The starting design was a helical minibinder of 92 residues, modelled with its first three helices against an IraD/Gp25-like domain-containing protein from Acinetobacter. All structures and binding effects described here, however plausible, were computed rather than measured.

Target sequence: MMSCSTGQLLQDEIDSIQQSLTDILSTPLNLRIMRRNYGSRLADLIDQPVNDALIVQLYSAIYTPILRWENRISIEKIAVSNISSGGLMIDLEAVHLLSGQSLNLNIPLKMGAIA

Starting binder sequence: DDEFLAFLFEDDDDAFKVSIKILKNLAESQEDPRSIYKLVEVLIELLTENSKEPFELFERIVAYLEEKAENNPIFKIFLKLFKIEFEKIRKN

Structure prediction before any mutation:
Amino acid sequence: MMSCSTGQLLQDEIDSIQQSLTDILSTPLNLRIMRRNYGSRLADLIDQPVNDALIVQLYSAIYTPILRWENRISIEKIAVSNISSGGLMIDLEAVHLLSGQSLNLNIPLKMGAIA
Amino acid sequence: DDEFLAFLFEDDDDAFKVSIKILKNLAESQEDPRSIYKLVEVLIELLTENSKEPFELFERIVAYLEEKAENNPIFKIFLKLFKIEFEKIRKN
């Protein structure tokens, strides 16, 4: 008989990872504390005109902070959509490193909530 | 500029790892191949302009792509694009 408690613990872990990724990506980069570099530049980038340079910068702005600050997963692929000054939608395909489970995470970010 | 460098190029190990992730993401994209190749050209330009050790960084990326190109025609094109810039760096 399979244990339901194991499934609930993994889901709690996944929820924690979702919240961590949201916090990392929505937190503005703290330039006065150079050693930590916690957060991301996404809010600054989504105010810019959309072009090829911005797209590459968005990929970098998502992969770099996740690589640095969320070590429970390995990102396999990202997709970014609905890019505007008010936010963006990020779809992540990842592997939960401890369990080996594949994860599909949807991270809606609300940024630049200027009124 | 310095904020982007701190974010992507704090050290060349991070730049390498993130570049590989971006290249794999683009290779697995269902986007038009022309658009993908234009994005790779932008990545190459950003790496060239901002890397502290561009020769070593491109050498590592080219080595990675040489391994992957054996089994992936998209990575063959990526390799060609990186080698063009790598040869410029080598001559300087």
């Amino acid at each position: 008989m399979m244990s339901c408690s194991t499934g609930q613990l993994l889901q709690d872990e996944i929820d924690s990872i979702q919240q961590s990724l949201t916090d990392i990506l929505s937190t503005p980069l703290n330039l006065r504390i150079m050693r930590r570099n916690y957060g991301s530049r996404l809010a600054d980038l989504i105010d810019q005109p959309v072009n090829d340079a911005l797209i590459v910068q968005l990929y970098s702005a998502i992969y770099t902070p996740i690589l640095r600050w969320e070590n429970r997963i390995s990102i396999e692929k990202i997709a970014v959509s609905n890019i505007s000054s008010g936010g963006l939608m990020i779809d992540l395909e990842a592997v939960h490193l401890l369990s080996g489970q594949s994860l599909n995470l949807n991270i809606p970010l609300k940024m630049g909530a200027i009124a | 500029d310095d904020e982007f460098l701190a974010f992507l190029f704090e050290d060349d190990d991070d730049a390498f790892k993130v570049s590989i992730k971006i290249l794999k993401n683009l290779a697995e994209s269902q986007e038009d191949p022309r658009s993908i190749y234009k994005l790779v050209e932008v990545l190459i330009e950003l790496l060239t302009e901002n890397s502290k050790e561009p020769f070593e960084l491109f050498e590592r990326i080219v080595a990675y792509l040489e391994e992957k190109a054996e089994n992936n025609p998209i990575f063959k094109i990526f390799l060609k694009l990186f080698k063009i810039e790598f040869e410029k760096i080598r001559k300087n």

Binder helix 2 laid Lys17, Val18, Ile22 and Leu26 along the target helix bearing Tyr59 and Tyr63, while the binder's Lys21 and Asn25 hydrogen-bonded to the backbone of a target strand. Helix 3 covered target Asp52 and Val56, and helix 1 reached target Leu29, Arg41 and Arg68. Each candidate was made from, and compared with, the template, meaning the best binder so far.

## Candidate 1

Glu10 to Leu, Lys21 to Phe and Lys38 to Ser were combined. Glu10 and Lys38 had formed salt bridges with target Arg68 and Asp52, and Lys21 had hydrogen-bonded to target Ser74 and Ile75. When these were introduced, the predicted complex was about as tight, and the template was kept. In a shifted pose, Leu10 lay against target Arg68, Phe21 covered target Tyr63 and the strand, and Ser38 hydrogen-bonded to target Asp52. Gains and losses may have cancelled.

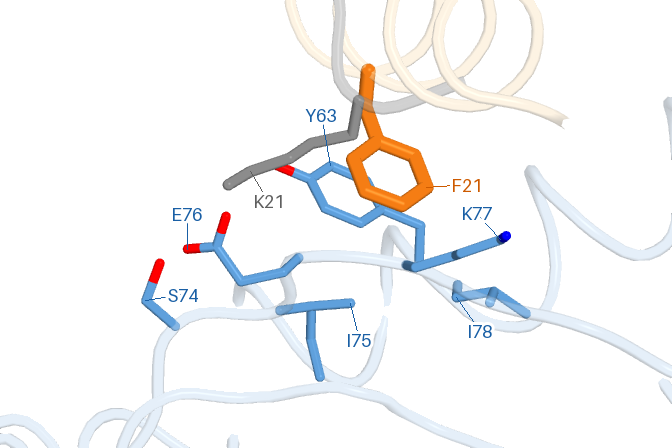
Lys21 to Phe beside target Tyr63 and Ser74 through Ile78, with the old side chain gray, the new one orange and target residues blue. The close-ups each come from a single predicted structure, whose polar contacts are dashed; the text counts only contacts that most of the models share.

## Candidate 2

Ile22 to Phe enlarged a helix 2 residue that had rested on target Tyr59, Ser60 and Tyr63. According to the structural model, the substitution decreased binding. The ring met target Val56 and Tyr59 but left Ser60 and Tyr63, suggesting that the smaller isoleucine fitted better.

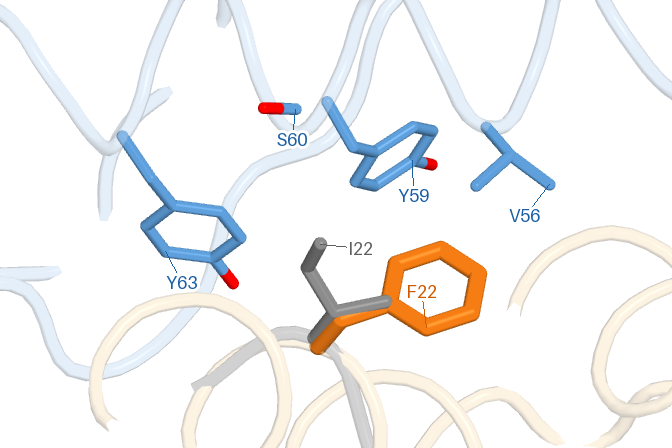
Ile22 to Phe with target Val56, Tyr59, Ser60 and Tyr63.

## Candidate 3

Asn25 to Phe replaced an amide that had hydrogen-bonded to target Tyr63 and the backbone of target Ile78. With it, the binder was expected to bind far less tightly. No reliable pose emerged, but a bulky ring unable to make those bonds was a plausible cause.

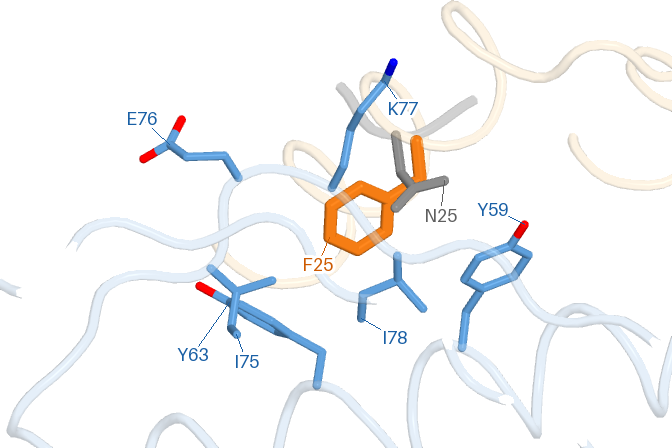
Asn25 to Phe with target Tyr59, Tyr63 and Ile75 through Ile78.

## Candidate 4

Phe7 to Met, Asn25 to Glu and Leu46 to Phe altered residues touching target Leu29, Ile78 and Val56, respectively. When they were introduced, the predicted complex was far weaker. The binder could not be placed with confidence, and no single substitution could be blamed, although glutamate lacks asparagine's hydrogen-bond donor.

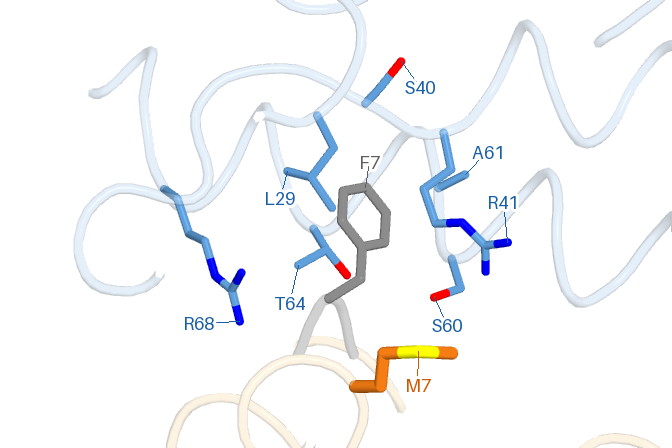
Phe7 to Met, laid onto the template's pose, with target residues including Leu29, Arg41 and Thr64.

## Candidate 5

Ser35 to Arg lengthened a helix 3 residue that had made no stable target contact. The model indicated increased binding, and this candidate became the template. Arg35 formed a salt bridge with target Asp52, its long, positive side chain apparently reaching an acid that serine could not.

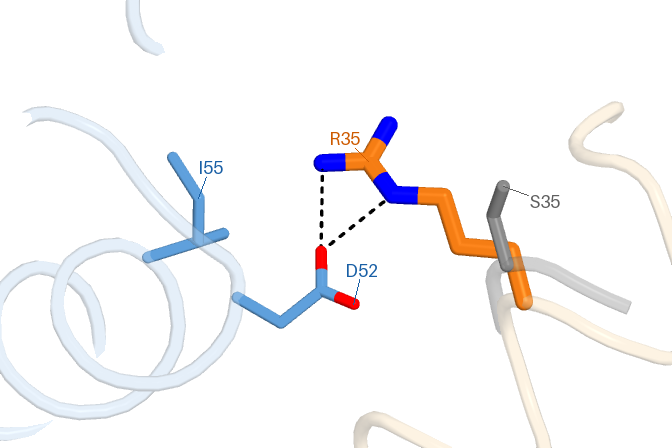
Ser35 to Arg with target Asp52 and Ile55.

## Candidate 6

Leu26 to Trp changed a helix 2 residue that only grazed target Tyr59 in this template. The binder was expected to bind about as tightly, and the substitution was not kept. Trp26 lay against target Val56 and Tyr59, but the added contact brought no evident benefit.

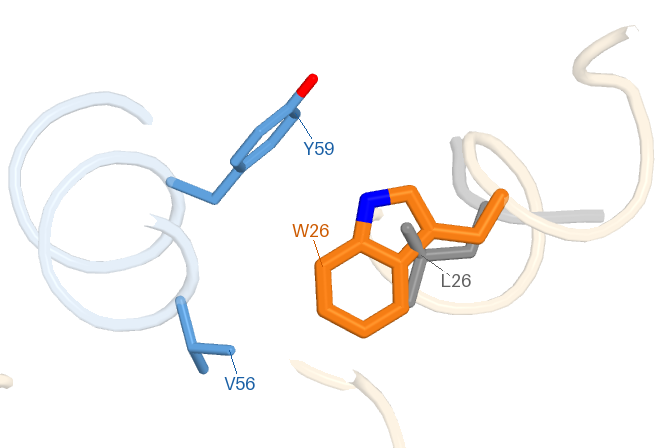
Leu26 to Trp with target Val56 and Tyr59.

## Candidate 7

Phe4 to Tyr in helix 1 accompanied Leu39 to Gln in helix 3. Phe4 had touched target Leu45, and Leu39 target Asp52, Ile55 and Val56. When both were introduced, the predicted complex was tighter, and both were carried forward. Tyr4 met target Leu31, while Gln39 kept leucine's contacts and added a hydrogen bond to target Asp52. An amide may suit this border between charged and nonpolar surface, though neither substitution was tested alone.

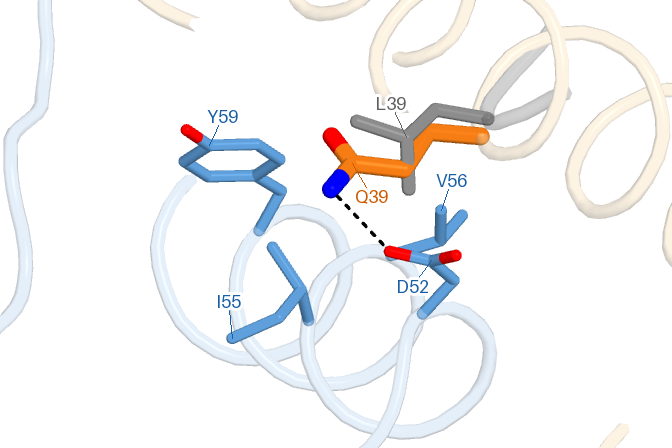
Leu39 to Gln with target Asp52, Ile55, Val56 and Tyr59.

## Candidate 8

Asp14 to Tyr replaced a helix 2 acid paired with target Arg68. According to the model, this decreased binding. Tyr14 rested on target Leu67 and Arg68, which probably did not repay the lost salt bridge. The backbone of binder Leu8 also lost its hydrogen bond to target Thr64.

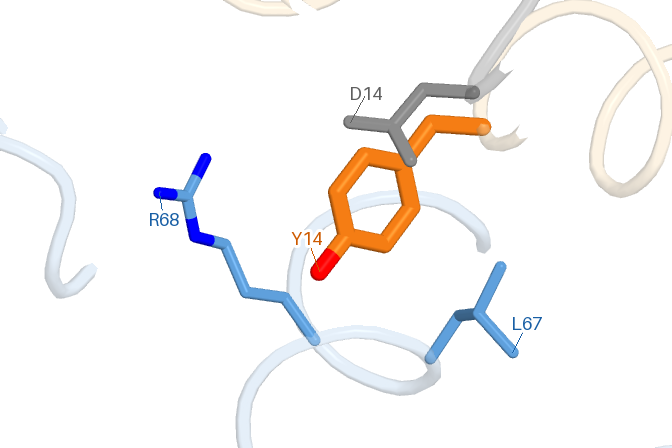
Asp14 to Tyr with target Leu67 and Arg68.

## Candidate 9

Glu3 to Asp shortened a helix 1 acid that had initially paired with target Arg41 but had no lasting partner in this template. The binder was expected to bind about as tightly, so the template stayed. Asp3 merely brushed target Gln48, consistent with a peripheral position.

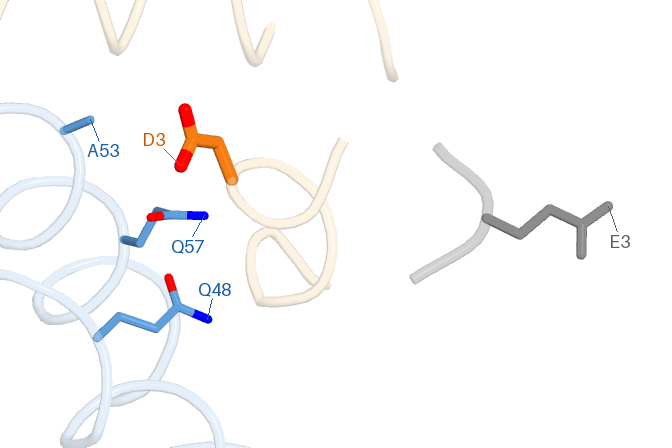
Glu3 to Asp, with the template laid onto the new pose, near target Gln48, Ala53 and Gln57.

## Candidate 10

Glu10 to Trp, Lys21 to Arg and Asn25 to His changed a partner of target Arg68 and both residues bonded to the target strand. When they were introduced, the predicted complex was far weaker. Trp10 contacted target Asn37, Thr64 and Arg68 without the salt bridge, and Arg21 preserved lysine's contacts. His25 still bonded to target Tyr59 and Ile78, but not Tyr63. The lost polar pairings may have contributed, although their effects were not separated.

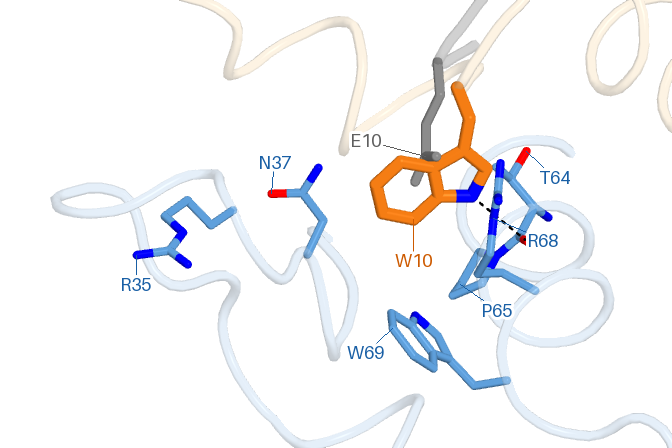
Glu10 to Trp with target residues including Asn37, Thr64 and Arg68.

## Candidate 11

Glu10 to Thr, Ile22 to Trp and Glu28 to Gln came together. Glu10 had paired with target Arg68, Ile22 had sat against target Tyr59, Ser60 and Tyr63, and Glu28 had skimmed target Lys77. The model indicated greatly decreased binding and gave no dependable pose. Crowding at binder position 22 would agree with candidate 2, but remained conjecture.

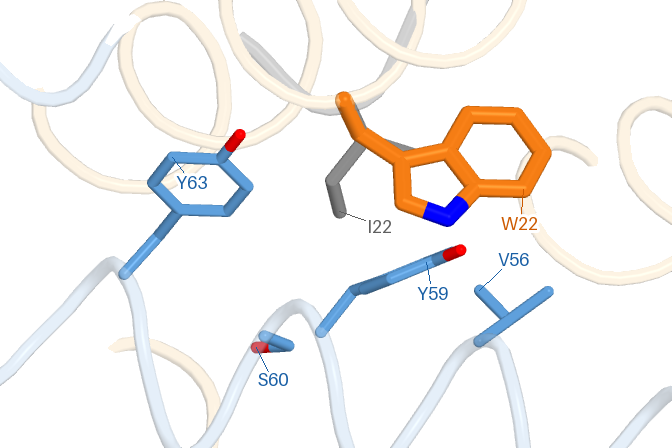
Ile22 to Trp, laid onto the template's pose, with target Val56, Tyr59, Ser60 and Tyr63.

## Candidate 12

Glu3 to Asp and Lys21 to Phe were joined by Phe58 to Lys in helix 4. Of the old residues, only Lys21 had held steady contacts, with target Tyr63, Ser74 and Ile75. With these substitutions, the binder was expected to bind more tightly, and it became the template.

Phe21 spread across target Tyr63 and Ile75 through Ile78, Asp3 grazed target Leu31, and Lys58 found no stable partner. Binder Asp1 gained a salt bridge to target Arg41, and Tyr4 gained contacts with target Leu29 and Ala61. Aromatic packing may have outweighed lysine's hydrogen bonds, but Phe21 had also appeared in the neutral candidate 1, so credit belonged to the combination.

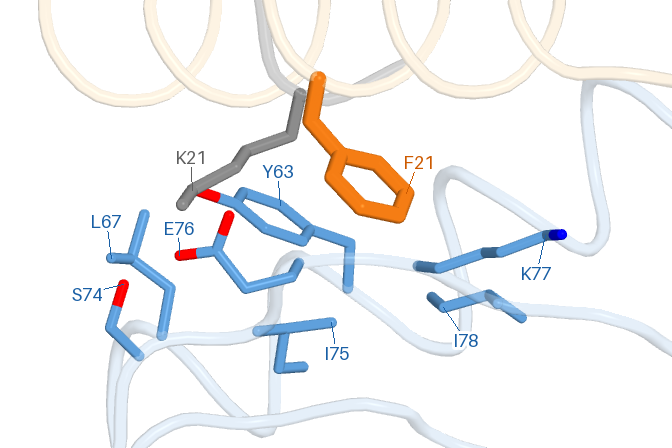
Lys21 to Phe with target Tyr63, Leu67 and Ser74 through Ile78.

## Candidate 13

Asp11 to Glu, Asn25 to Pro and Gln39 to Lys altered a loop residue near target Arg68 and the hydrogen-bond partners of target Ile78 and Asp52. When they were introduced, the predicted complex was far weaker. Glu11 remained marginal, Pro25 lost hold of the strand, and Lys39 kept its packing without the hydrogen bond. Both lost bonds could have mattered, and proline may also have strained helix 2.

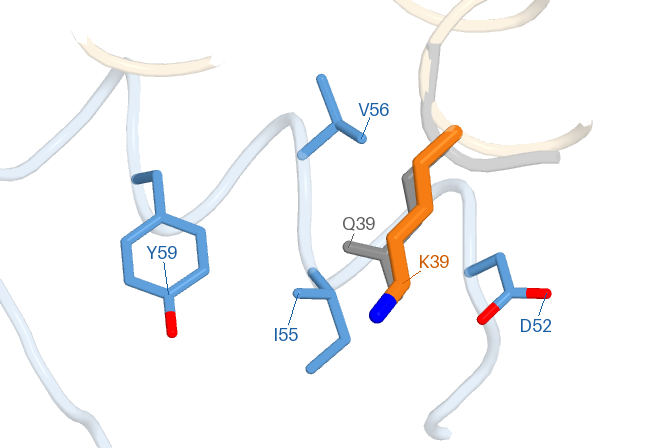
Gln39 to Lys with target Asp52, Ile55, Val56 and Tyr59.

## Candidate 14

Glu10 to Leu changed a residue now only skimming target Arg68, and Ser29 to Asn a loop residue without stable contacts. According to the model, the pair greatly decreased binding. Leu10 leaned on target Arg68, and Asn29 hydrogen-bonded to target Tyr59 and Ile78. However, the pose shifted and binder Asp1 and Tyr4 lost interactions with target Arg41, possibly costing more than the new bonds supplied.

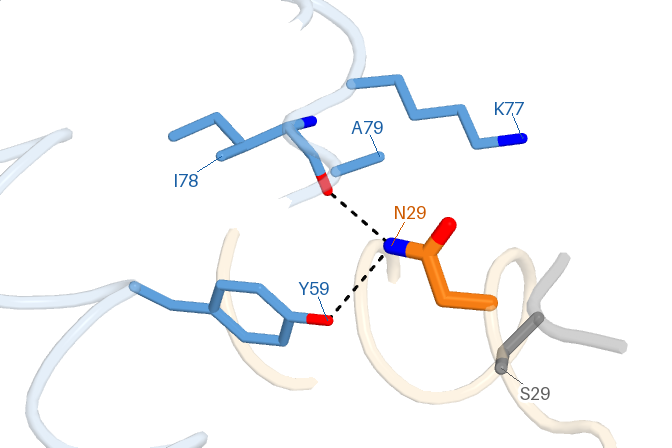
Ser29 to Asn with target Tyr59, Lys77, Ile78 and Ala79.

## Candidate 15

Leu5 to Ser replaced a helix 1 residue lying against target Gln57. With it, the binder was expected to bind less tightly. Ser5 scarcely reached target Arg41, and binder Asp1 and Tyr4 lost their polar bonds to that residue. Leucine's bulk probably helped seat the start of the helix.

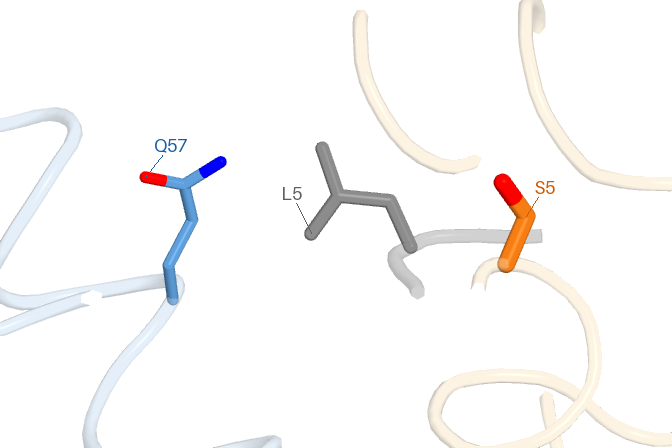
Leu5 to Ser with target Gln57.

## Candidate 16

Ser29 to Asn and Lys38 to Asn were combined with Lys80 to Glu in helix 5. Only Lys38 had made a steady contact, with target Asp52. When all three were introduced, the predicted complex was far weaker. Asn29 again bonded to target Tyr59 and Ile78, Asn38 hardly met target Asp52, and Glu80 stayed unengaged. As in candidate 14, bonds to target Arg41 disappeared, a possible shared cause.

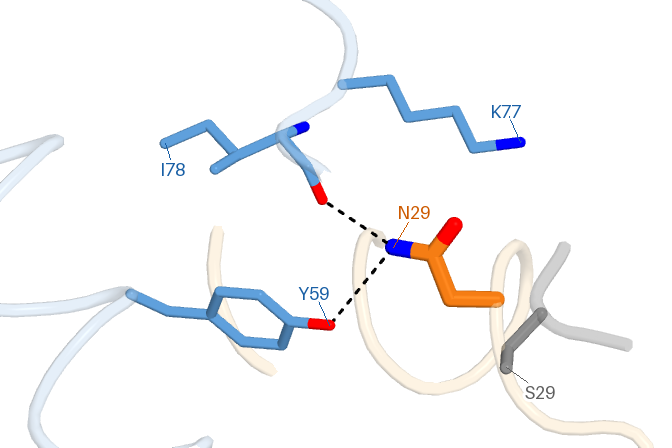
Ser29 to Asn with target Tyr59, Lys77 and Ile78.

## Candidate 17

Leu26 to Ala and Glu28 to Asp shortened residues in light contact with target Tyr59 and Lys77, respectively. The model indicated greatly decreased binding. Ala26 made no stable contact and Asp28 still grazed target Lys77, local changes that did not explain so large an effect. Farther away, binder Asp1 and Tyr4 again lost their bonds to target Arg41.

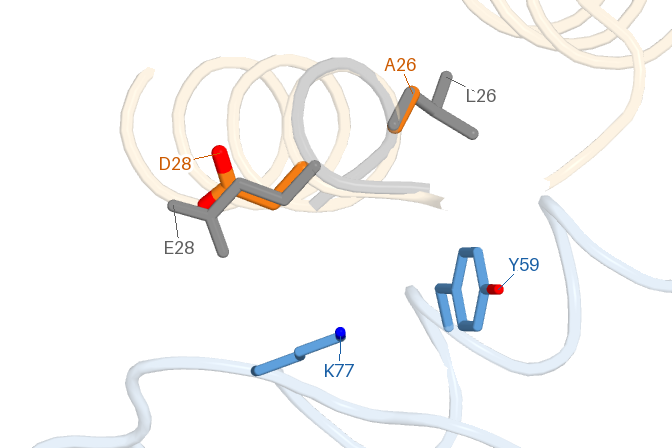
Leu26 to Ala and Glu28 to Asp with target Tyr59 and Lys77.

## The final design

Candidate 12 was the best overall and was predicted to bind far better than the starting design, with a confidently modelled interface. It carried Glu3 to Asp, Phe4 to Tyr, Lys21 to Phe, Ser35 to Arg, Leu39 to Gln and Phe58 to Lys.

Final binder sequence: DDDYLAFLFEDDDDAFKVSIFILKNLAESQEDPRRIYKQVEVLIELLTENSKEPFELKERIVAYLEEKAENNPIFKIFLKLFKIEFEKIRKN

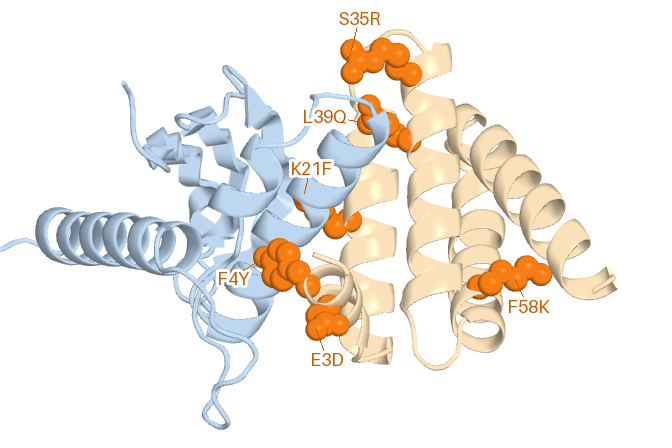
The final complex, with the target pale blue, the binder pale orange and side chains that differ from the start as orange spheres.

Around target Asp52, the predictions favored positive or hydrogen-bonding side chains on helix 3: Arg35, the only gain isolated to one substitution, alongside Lys38 and Gln39, with Val42 covering target Val56. On helix 2, they favored an acid at position 14 facing target Arg68, a compact hydrophobic residue at 22 against target Tyr59, and asparagine at 25 for the backbone of target Ile78. Phenylalanine at 21 was favored only in combination. At the binder's N-terminus, they favored Asp1 and Tyr4 engaging target Arg41, supported by nonpolar Leu5, with Phe7, Leu8 and Phe9 completing the packing.

The predictions disfavored aromatic replacements at binder positions 14 and 22, serine at 5, and every candidate that replaced Asn25, introduced Asn29 or shortened Leu26 and Glu28 together. New contacts elsewhere did not compensate when the bonds to target Arg41 were lost.